Biochemist: The target is a Roseburia protein annotated as large polyvalent protein-associated domain-containing, possibly just one domain of it: MSNNFIDEVCDNMHGIEYKYDLLARMDQDCKYYLQHPHEKHLWAGNVEEHIEDMKKIYNSFPDEGKPEWLSMEEIETYEKEMKALTKKLTPEKENKTAVKKKLEQKGPKI

The starting binder is an antibody Fv: VH: EVQLQQSGAELVRPGALVKLSCKASGFTITDQFMHWVKQRPEQGLEWIGWIDADPDKAIYDPRFRGKASITADTSSNTAYLQLSSLTSEDAAVYYCATGDLTESFAMGYWGQGTTLTVSA VL: DIQMTQSPSSLFASLGGKVTITCKASQDINDFVAWFQHKPGKGPRLLIHYADDLQPGIPSRFSGSGSGRDYSFSISNLEPEDIATYYCLQGFALNTFGGGTKLEIK

Modelled complex:
Amino acid sequence: MSNNFIDEVCDNMHGIEYKYDLLARMDQDCKYYLQHPHEKHLWAGNVEEHIEDMKKIYNSFPDEGKPEWLSMEEIETYEKEMKALTKKLTPEKENKTAVKKKLEQKGPKI
Amino acid sequence: EVQLQQSGAELVRPGALVKLSCKASGFTITDQFMHWVKQRPEQGLEWIGWIDADPDKAIYDPRFRGKASITADTSSNTAYLQLSSLTSEDAAVYYCATGDLTESFAMGYWGQGTTLTVSA
Amino acid sequence: DIQMTQSPSSLFASLGGKVTITCKASQDINDFVAWFQHKPGKGPRLLIHYADDLQPGIPSRFSGSGSGRDYSFSISNLEPEDIATYYCLQGFALNTFGGGTKLEIK
């Protein structure tokens, strides 16, 4: 579902201004994630898909139309840092299956 | 303590231009995104846009492109909303808002509002 | 452009009762929904974000739920201070407020 929507965005089916707007929102989500890592708050729902979607949108601009406020180098820096944070949190937080099972039985949504 | 202090009420003529300000304290505007929201009593709340003050990038609802211009001055820690070609439809209370560090759209902190009156 | 259809536009309720307000999006918005309280002369107050995450300091009698296109906001054990206009906001594609619900309590 999100892949089809991203393809539509890349093909300017929602307009060129929307393409810039979505990329800017996804850039902002990365900045928030690095301060408060919570994957469900990312537009794409997880780090891997979020970064891949950002790259796809960025690369869909012709060179002359690429935004001045974002570079591929910055996206790659986001990828490295966000993946490192996900690794750090996941092994320590989900050490036991029992903790996850307990949350599924009793807890509200995250 | 996060606070957003907005400029005072404005009375302007149709066709004129006005610039409203929102001074932040308790945080640096390059660390959070500043939103602007329009409120007319019978029209409810309308999101105008937001700005990332570094690198000074603003995003707008399509209804406000060409009407609104959002800028920021990092040296004074202040965001601005400029409205052009004013009509009676622009008469409203305007709010600035910022997030709570977890989501850009959440708008957890709000200014007190600025009333704009456009003389007919 | 995503439309947010908020219902009802106004309602009356009794102290101690419960009300539920709904917002329907014109497409799936993946829980990017916030709920605000707005009283005259004050800035709006964020109550709930990401569909059901209650803001710090907001009483637990406020709640949110939903998924996809359909979202609900409820207030239980109504108090006089709850007299206000309530708004949903989607944050999936830009931001769009719902039309608002004016709550009156008798």

Where do they meet?

Structural biologist: On a mostly helical surface, where acidic Glu17, Asp21 and Asp27 and basic Arg25, Lys31 and Lys40 lie among aromatic Tyr18, Tyr32, Trp43 and Trp69. All structures and binding changes here come from computation, not measurement. Target residues have no prefix, while H: and L: mark the antibody's heavy and light chains, each numbered sequentially. Every variant is built on and compared with the template, the best design so far.

Biochemist: What does H:Gly108→Ala do?

Structural biologist: This CDR-H3 glycine has no lasting contact with the target. Predicted affinity is about the same, so the template stays. Alanine makes no steady contact either, although elsewhere H:Arg65 gains a salt bridge to Glu17.

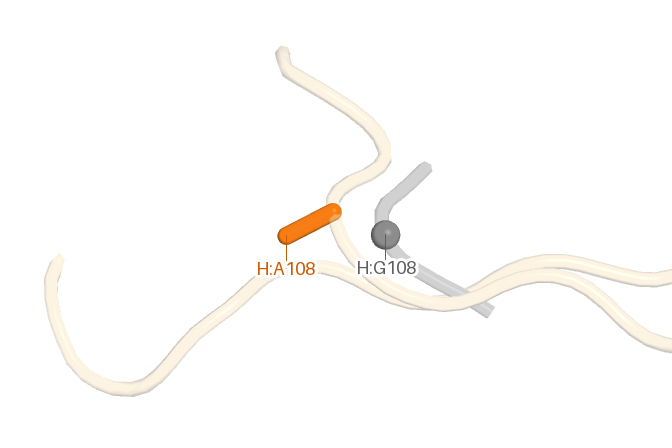
H:Gly108→Ala, with no target residue near enough to draw; close-ups show old side chains gray, new ones orange and target residues blue. In every panel, a dashed line is a polar contact in that particular model; the description keeps to bonds found in a majority of the models.

Biochemist: And H:Pro55→Lys?

Structural biologist: The proline, in CDR-H2, rests against Trp69. Predicted affinity increases, and this variant becomes the template. Lysine still touches Trp69, hydrogen-bonds to its backbone and forms salt bridges with Asp27 and Glu74. The pose shifts and two backbone hydrogen bonds disappear elsewhere, but placing a positive charge between two carboxylates probably outweighs that.

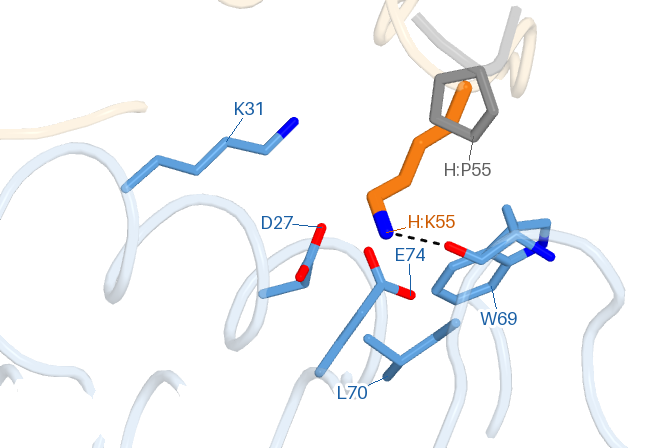
H:Pro55→Lys with target Asp27, Trp69 and Glu74.

Biochemist: What about L:Phe32→Tyr?

Structural biologist: This CDR-L1 ring lies against Trp43. Computed binding goes down sharply, so phenylalanine stays. Tyrosine keeps that contact, hydrogen-bonds to the Trp43 backbone and reaches Met1. However, the antibody shifts, separating H:Glu103 from His41 and breaking the bond from L:Tyr50 to the Lys40 backbone. Accommodating a hydroxyl on a rigid ring may disturb the wider fit.

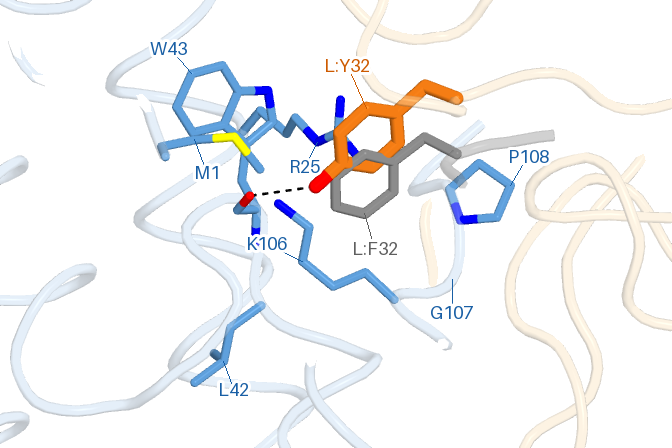
L:Phe32→Tyr with target Met1, Arg25, Leu42 and Trp43.

Biochemist: How does L:Leu94→Tyr fare?

Structural biologist: The leucine, in CDR-L3, touches Asp21. The variant is expected to be a stronger binder and takes over as template. Tyrosine contacts both Tyr18 and Asp21 and hydrogen-bonds to the latter, so it plausibly suits a patch that is part aromatic, part acidic.

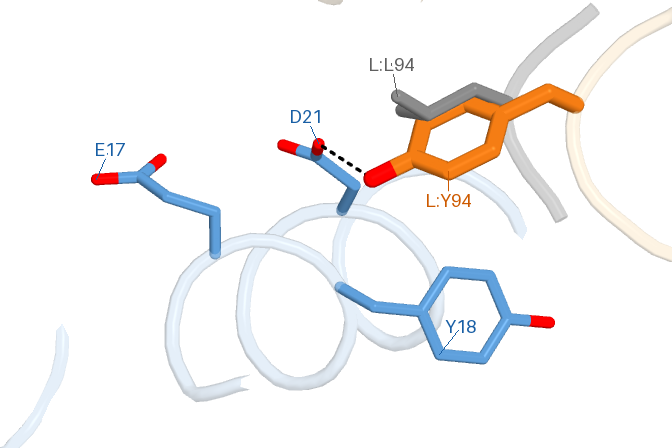
L:Leu94→Tyr with target Glu17, Tyr18 and Asp21.

Biochemist: What happens with H:Leu101→Ile?

Structural biologist: This CDR-H3 leucine leans on His36 and makes a backbone hydrogen bond to Tyr32. Computed binding holds level, and leucine is retained. Isoleucine keeps the His36 contact without the bond, suggesting that the bond contributes little.

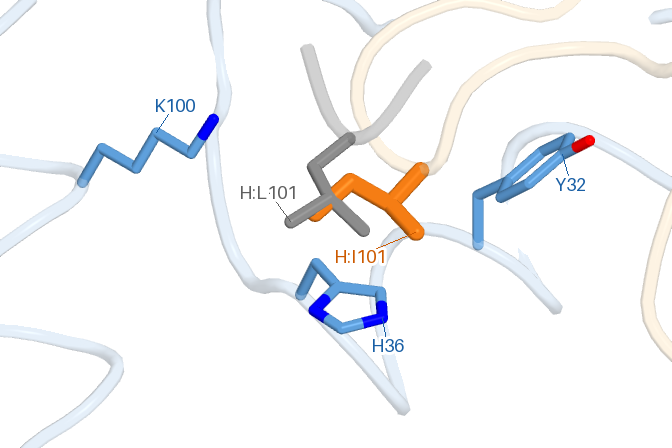
H:Leu101→Ile with target Tyr32 and His36.

Biochemist: And L:Asn30→Val?

Structural biologist: The asparagine sits in CDR-L1 without a steady target partner. Predicted affinity hardly moves, leaving the template as it is. Valine finds no partner either, which may be why the change in polarity matters so little.

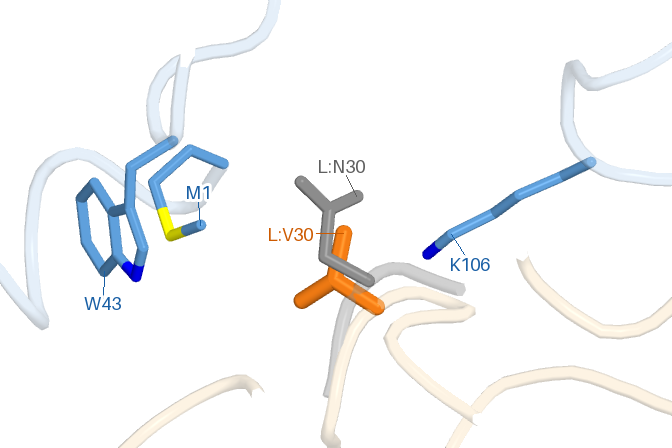
L:Asn30→Val with target Met1, Trp43 and Lys106.

Biochemist: What about its neighbour, L:Asp31→Ser?

Structural biologist: That aspartate also has no persistent target contact. Computed binding is essentially unchanged, and the substitution is dropped. Serine likewise stays unengaged, so the charge seems dispensable, as does a contact lost between L:Phe92 and Phe5.

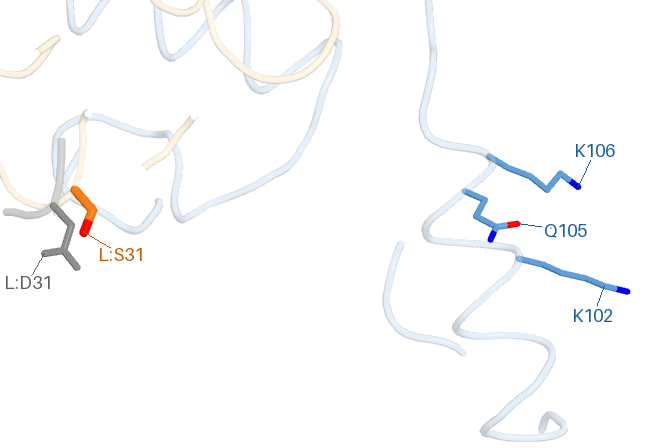
L:Asp31→Ser with target Lys102, Gln105 and Lys106.

Biochemist: What comes of H:Lys57→Arg + L:Tyr94→Phe?

Structural biologist: In the template, the CDR-H2 lysine forms a salt bridge with Asp21 and touches Ala24 and Trp69, while the tyrosine contacts Tyr18 and hydrogen-bonds to Asp21. Predicted affinity decreases, so neither substitution is kept. Arginine retains only Trp69, and phenylalanine preserves the packing but lacks the bonding hydroxyl. Losing both polar links to Asp21 is a likely cause, though their shares cannot be separated.

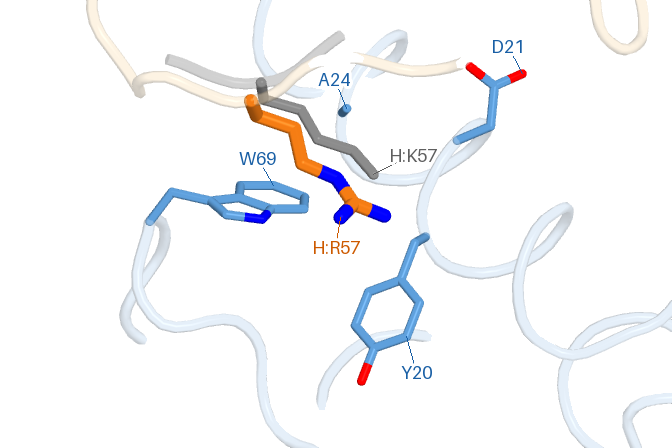
H:Lys57→Arg with target Asp21, Ala24 and Trp69.

Biochemist: And H:Lys57→Val + H:Leu101→Asp?

Structural biologist: The lysine engages Asp21, Ala24 and Trp69, and the leucine His36 and Tyr32. This variant is expected to bind about as well, and the template stands. Valine keeps only Trp69, aspartate only His36. The lysine's bridge to Asp21 thus appears expendable here, where L:Tyr94 is still present.

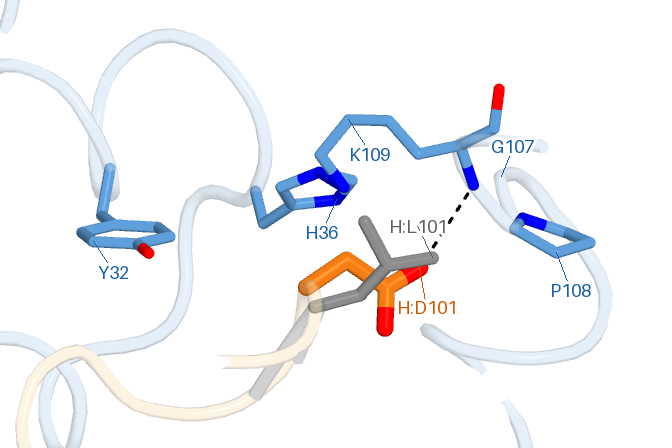
H:Leu101→Asp with target Tyr32, His36 and Lys109.

Biochemist: How about H:Phe33→Val + L:Asn95→Tyr?

Structural biologist: The CDR-H1 phenylalanine sits against Gln28, while the CDR-L3 asparagine has no regular target contact. Computed binding goes up, and both substitutions enter the template. Valine still meets Gln28, and tyrosine just grazes Arg25. These contacts do not explain the gain, and neither substitution can be credited alone.

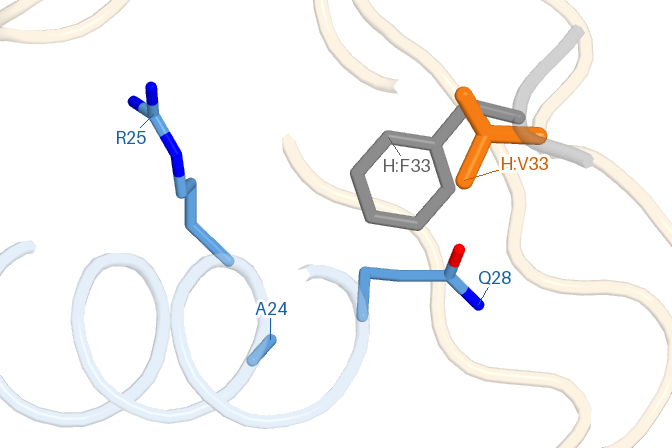
H:Phe33→Val with target Ala24, Arg25 and Gln28.

Biochemist: What does L:Tyr50→Asp do?

Structural biologist: This CDR-L2 tyrosine lies along Lys40 and His41. Predicted affinity stays much the same, so tyrosine remains. Aspartate only brushes those residues. Perhaps a negative charge near Lys40 offsets the lost packing, or that packing is worth little.

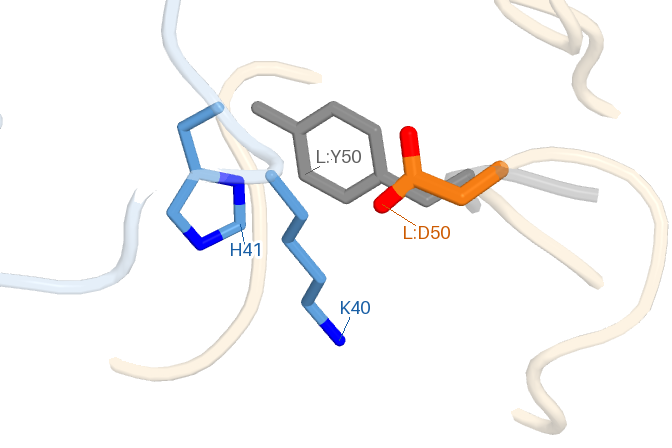
L:Tyr50→Asp with target Lys40 and His41.

Biochemist: And H:Asp54→Glu + H:Ser104→Met?

Structural biologist: The CDR-H2 aspartate pairs with Lys31, and the CDR-H3 serine touches Tyr32. There is no clear change in computed binding, and the pair is set aside. Glutamate preserves the salt bridge, while methionine reaches Gln28 as well as Tyr32. Both positions seem to have room for longer side chains.

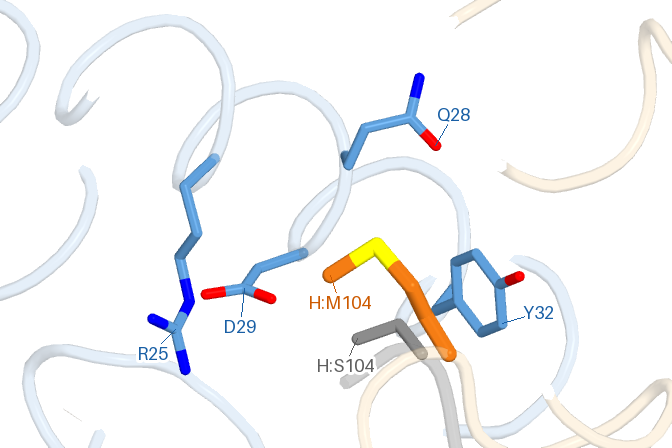
H:Ser104→Met with target Gln28, Asp29 and Tyr32.

Biochemist: What about H:Asp52→Thr + L:Pro56→Asp?

Structural biologist: The CDR-H2 aspartate bridges to Lys31 but sits near the like-charged Asp27, and the CDR-L2 proline skims Lys109. Predicted affinity is roughly unchanged, so neither substitution is adopted. Threonine touches Gln28, the new aspartate has no steady partner, and the pose shifts. Removing an attraction and a repulsion together may leave little net effect.

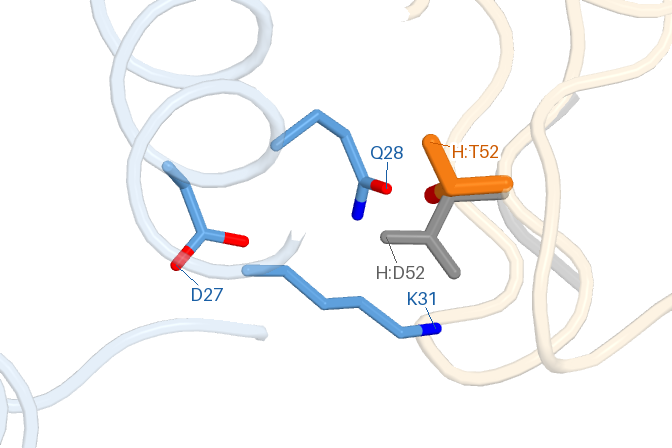
H:Asp52→Thr with target Asp27, Gln28 and Lys31.

Biochemist: How does H:Thr102→Ser turn out?

Structural biologist: This CDR-H3 threonine makes only glancing contact with Tyr32 and His41. The variant is expected to be a comparable binder, and the template keeps threonine. Serine gains a backbone hydrogen bond to Tyr32, which apparently adds little, perhaps because it replaces a bond to water.

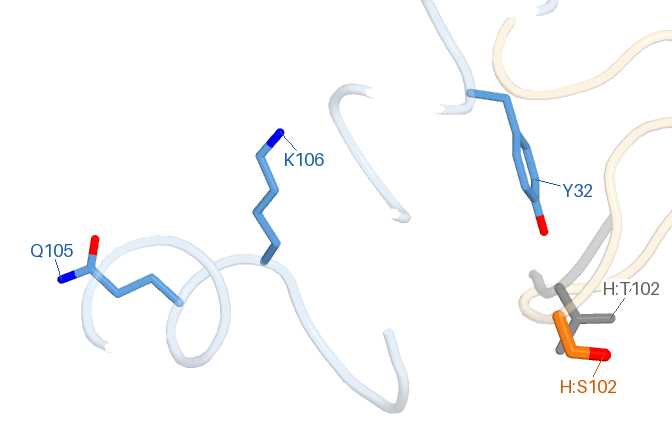
H:Thr102→Ser with target Tyr32, Gln105 and Lys106.

Biochemist: And L:Phe32→Lys?

Structural biologist: The phenylalanine still rests on Trp43. Computed binding stays about level, so the template is unchanged. Lysine lies against Trp43 and hydrogen-bonds to its backbone, so a ring seems unnecessary. Tyrosine makes that bond too, which suggests its penalty comes from shape and the shifted pose, something a flexible lysine may avoid.

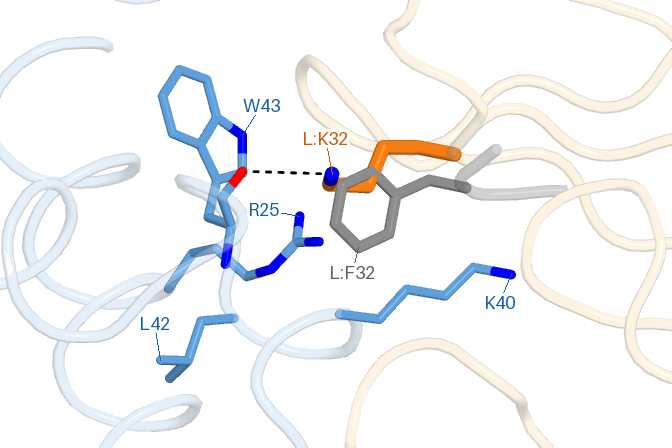
L:Phe32→Lys with target Arg25, Lys40 and Trp43.

Biochemist: What happens with the reversal, L:Tyr94→Leu?

Structural biologist: The tyrosine contacts Tyr18 and Asp21, hydrogen-bonding to the latter. Predicted affinity is about the same, and tyrosine stays. Leucine only touches Asp21, and H:Lys57 loses its salt bridge there. The contacts do not explain why this is tolerated; tyrosine's earlier advantage may depend on the surrounding sequence, which now includes H:Val33 and L:Tyr95.

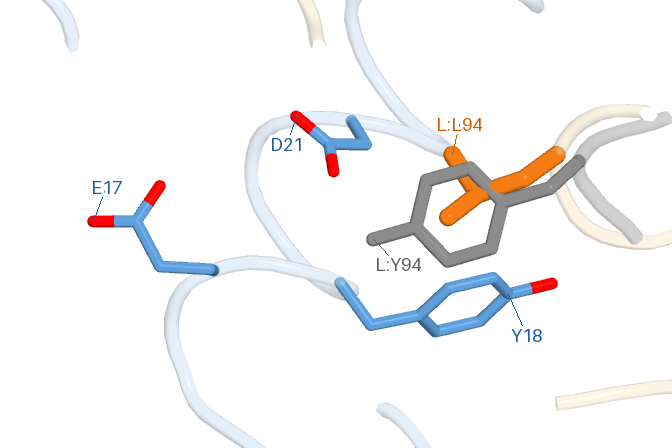
L:Tyr94→Leu with target Glu17, Tyr18 and Asp21.

Biochemist: What about H:Ile59→Lys + L:Tyr50→Thr?

Structural biologist: The CDR-H2 isoleucine sits against Asp21, and the tyrosine against Lys40 and His41. This is expected to be a much weaker binder, and both substitutions are discarded. Lysine touches Ala24 and bridges to Asp21, while H:Lys57 switches from Asp21 to Asp27 in a shifted pose. Threonine keeps only Lys40. Since aspartate is tolerated in place of L:Tyr50, crowding of positive charges in CDR-H2 is a plausible cause, but no variant isolates it.

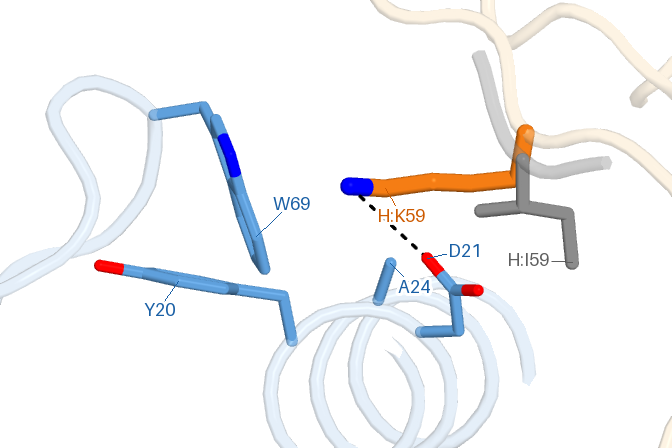
H:Ile59→Lys with target Tyr20, Asp21, Ala24 and Trp69.

Biochemist: And H:Ser104→Asp?

Structural biologist: The serine contacts Tyr32. Computed binding barely changes, so serine is kept. Aspartate also meets Tyr32, although the pose moves and H:Leu101 no longer rests on His36. Together with the methionine variant, this suggests a permissive position.

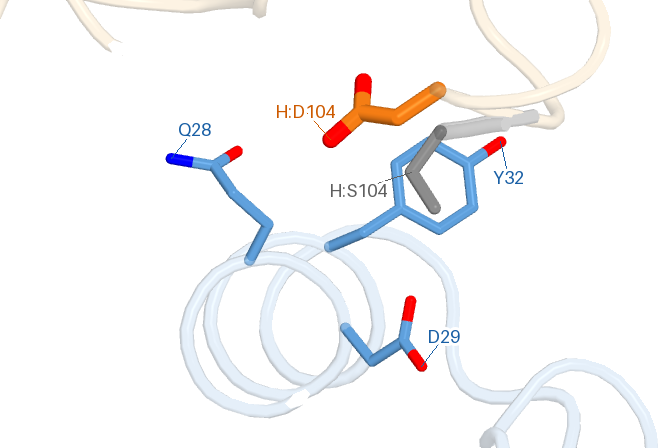
H:Ser104→Asp with target Gln28, Asp29 and Tyr32.

Biochemist: Which design comes out best overall?

Structural biologist: The one carrying H:Phe33→Val + H:Pro55→Lys + L:Leu94→Tyr + L:Asn95→Tyr. It is expected to be a far stronger binder than the start, and its interface is modelled with confidence. Its sequence is: VH: EVQLQQSGAELVRPGALVKLSCKASGFTITDQVMHWVKQRPEQGLEWIGWIDADKDKAIYDPRFRGKASITADTSSNTAYLQLSSLTSEDAAVYYCATGDLTESFAMGYWGQGTTLTVSA VL: DIQMTQSPSSLFASLGGKVTITCKASQDINDFVAWFQHKPGKGPRLLIHYADDLQPGIPSRFSGSGSGRDYSFSISNLEPEDIATYYCLQGFAYYTFGGGTKLEIK

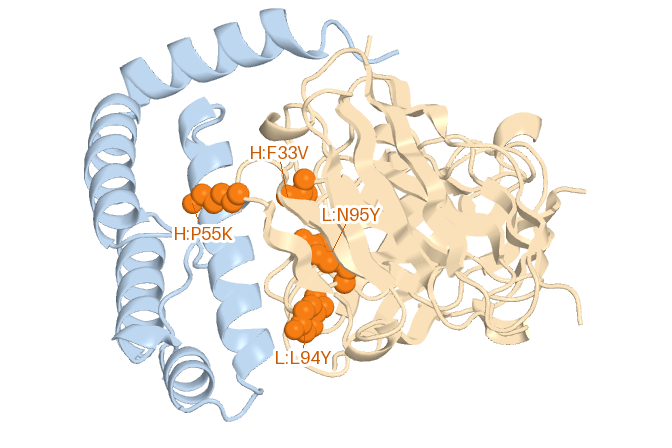
The final complex, with the target pale blue, the binder pale orange and side chains that differ from the start as orange spheres.

Biochemist: So what does this target want from a binder?

Structural biologist: The predictions favor charges matched to particular partners. The clearest case is H:Lys55, long and positive, which reaches Asp27 and Glu74 while lying against Trp69. Acidic H:Asp52 and H:Asp54 meet Lys31, and L:Asp53 meets Lys40. Near Tyr18 and Asp21, they favor the hydrogen-bonding ring of L:Tyr94, although leucine does about as well in the later template. The small H:Val33 and aromatic L:Tyr95 are supported only as a pair.

Packing comes from H:Trp50 on Ala24 and Arg25 and from L:Phe92 on Trp43, neither tested by substitution. L:Phe32 also covers Trp43, where lysine can stand in. The CDR-H3 positions sampled, along with L:Asn30 and L:Asp31, accept changes without predicted gain.

The predictions argue against L:Phe32→Tyr, against H:Ile59→Lys + L:Tyr50→Thr, and against H:Lys57→Arg + L:Tyr94→Phe. The first two add a polar contact yet sharply lower predicted affinity, so a new bond has to be weighed against what changes across the rest of the interface.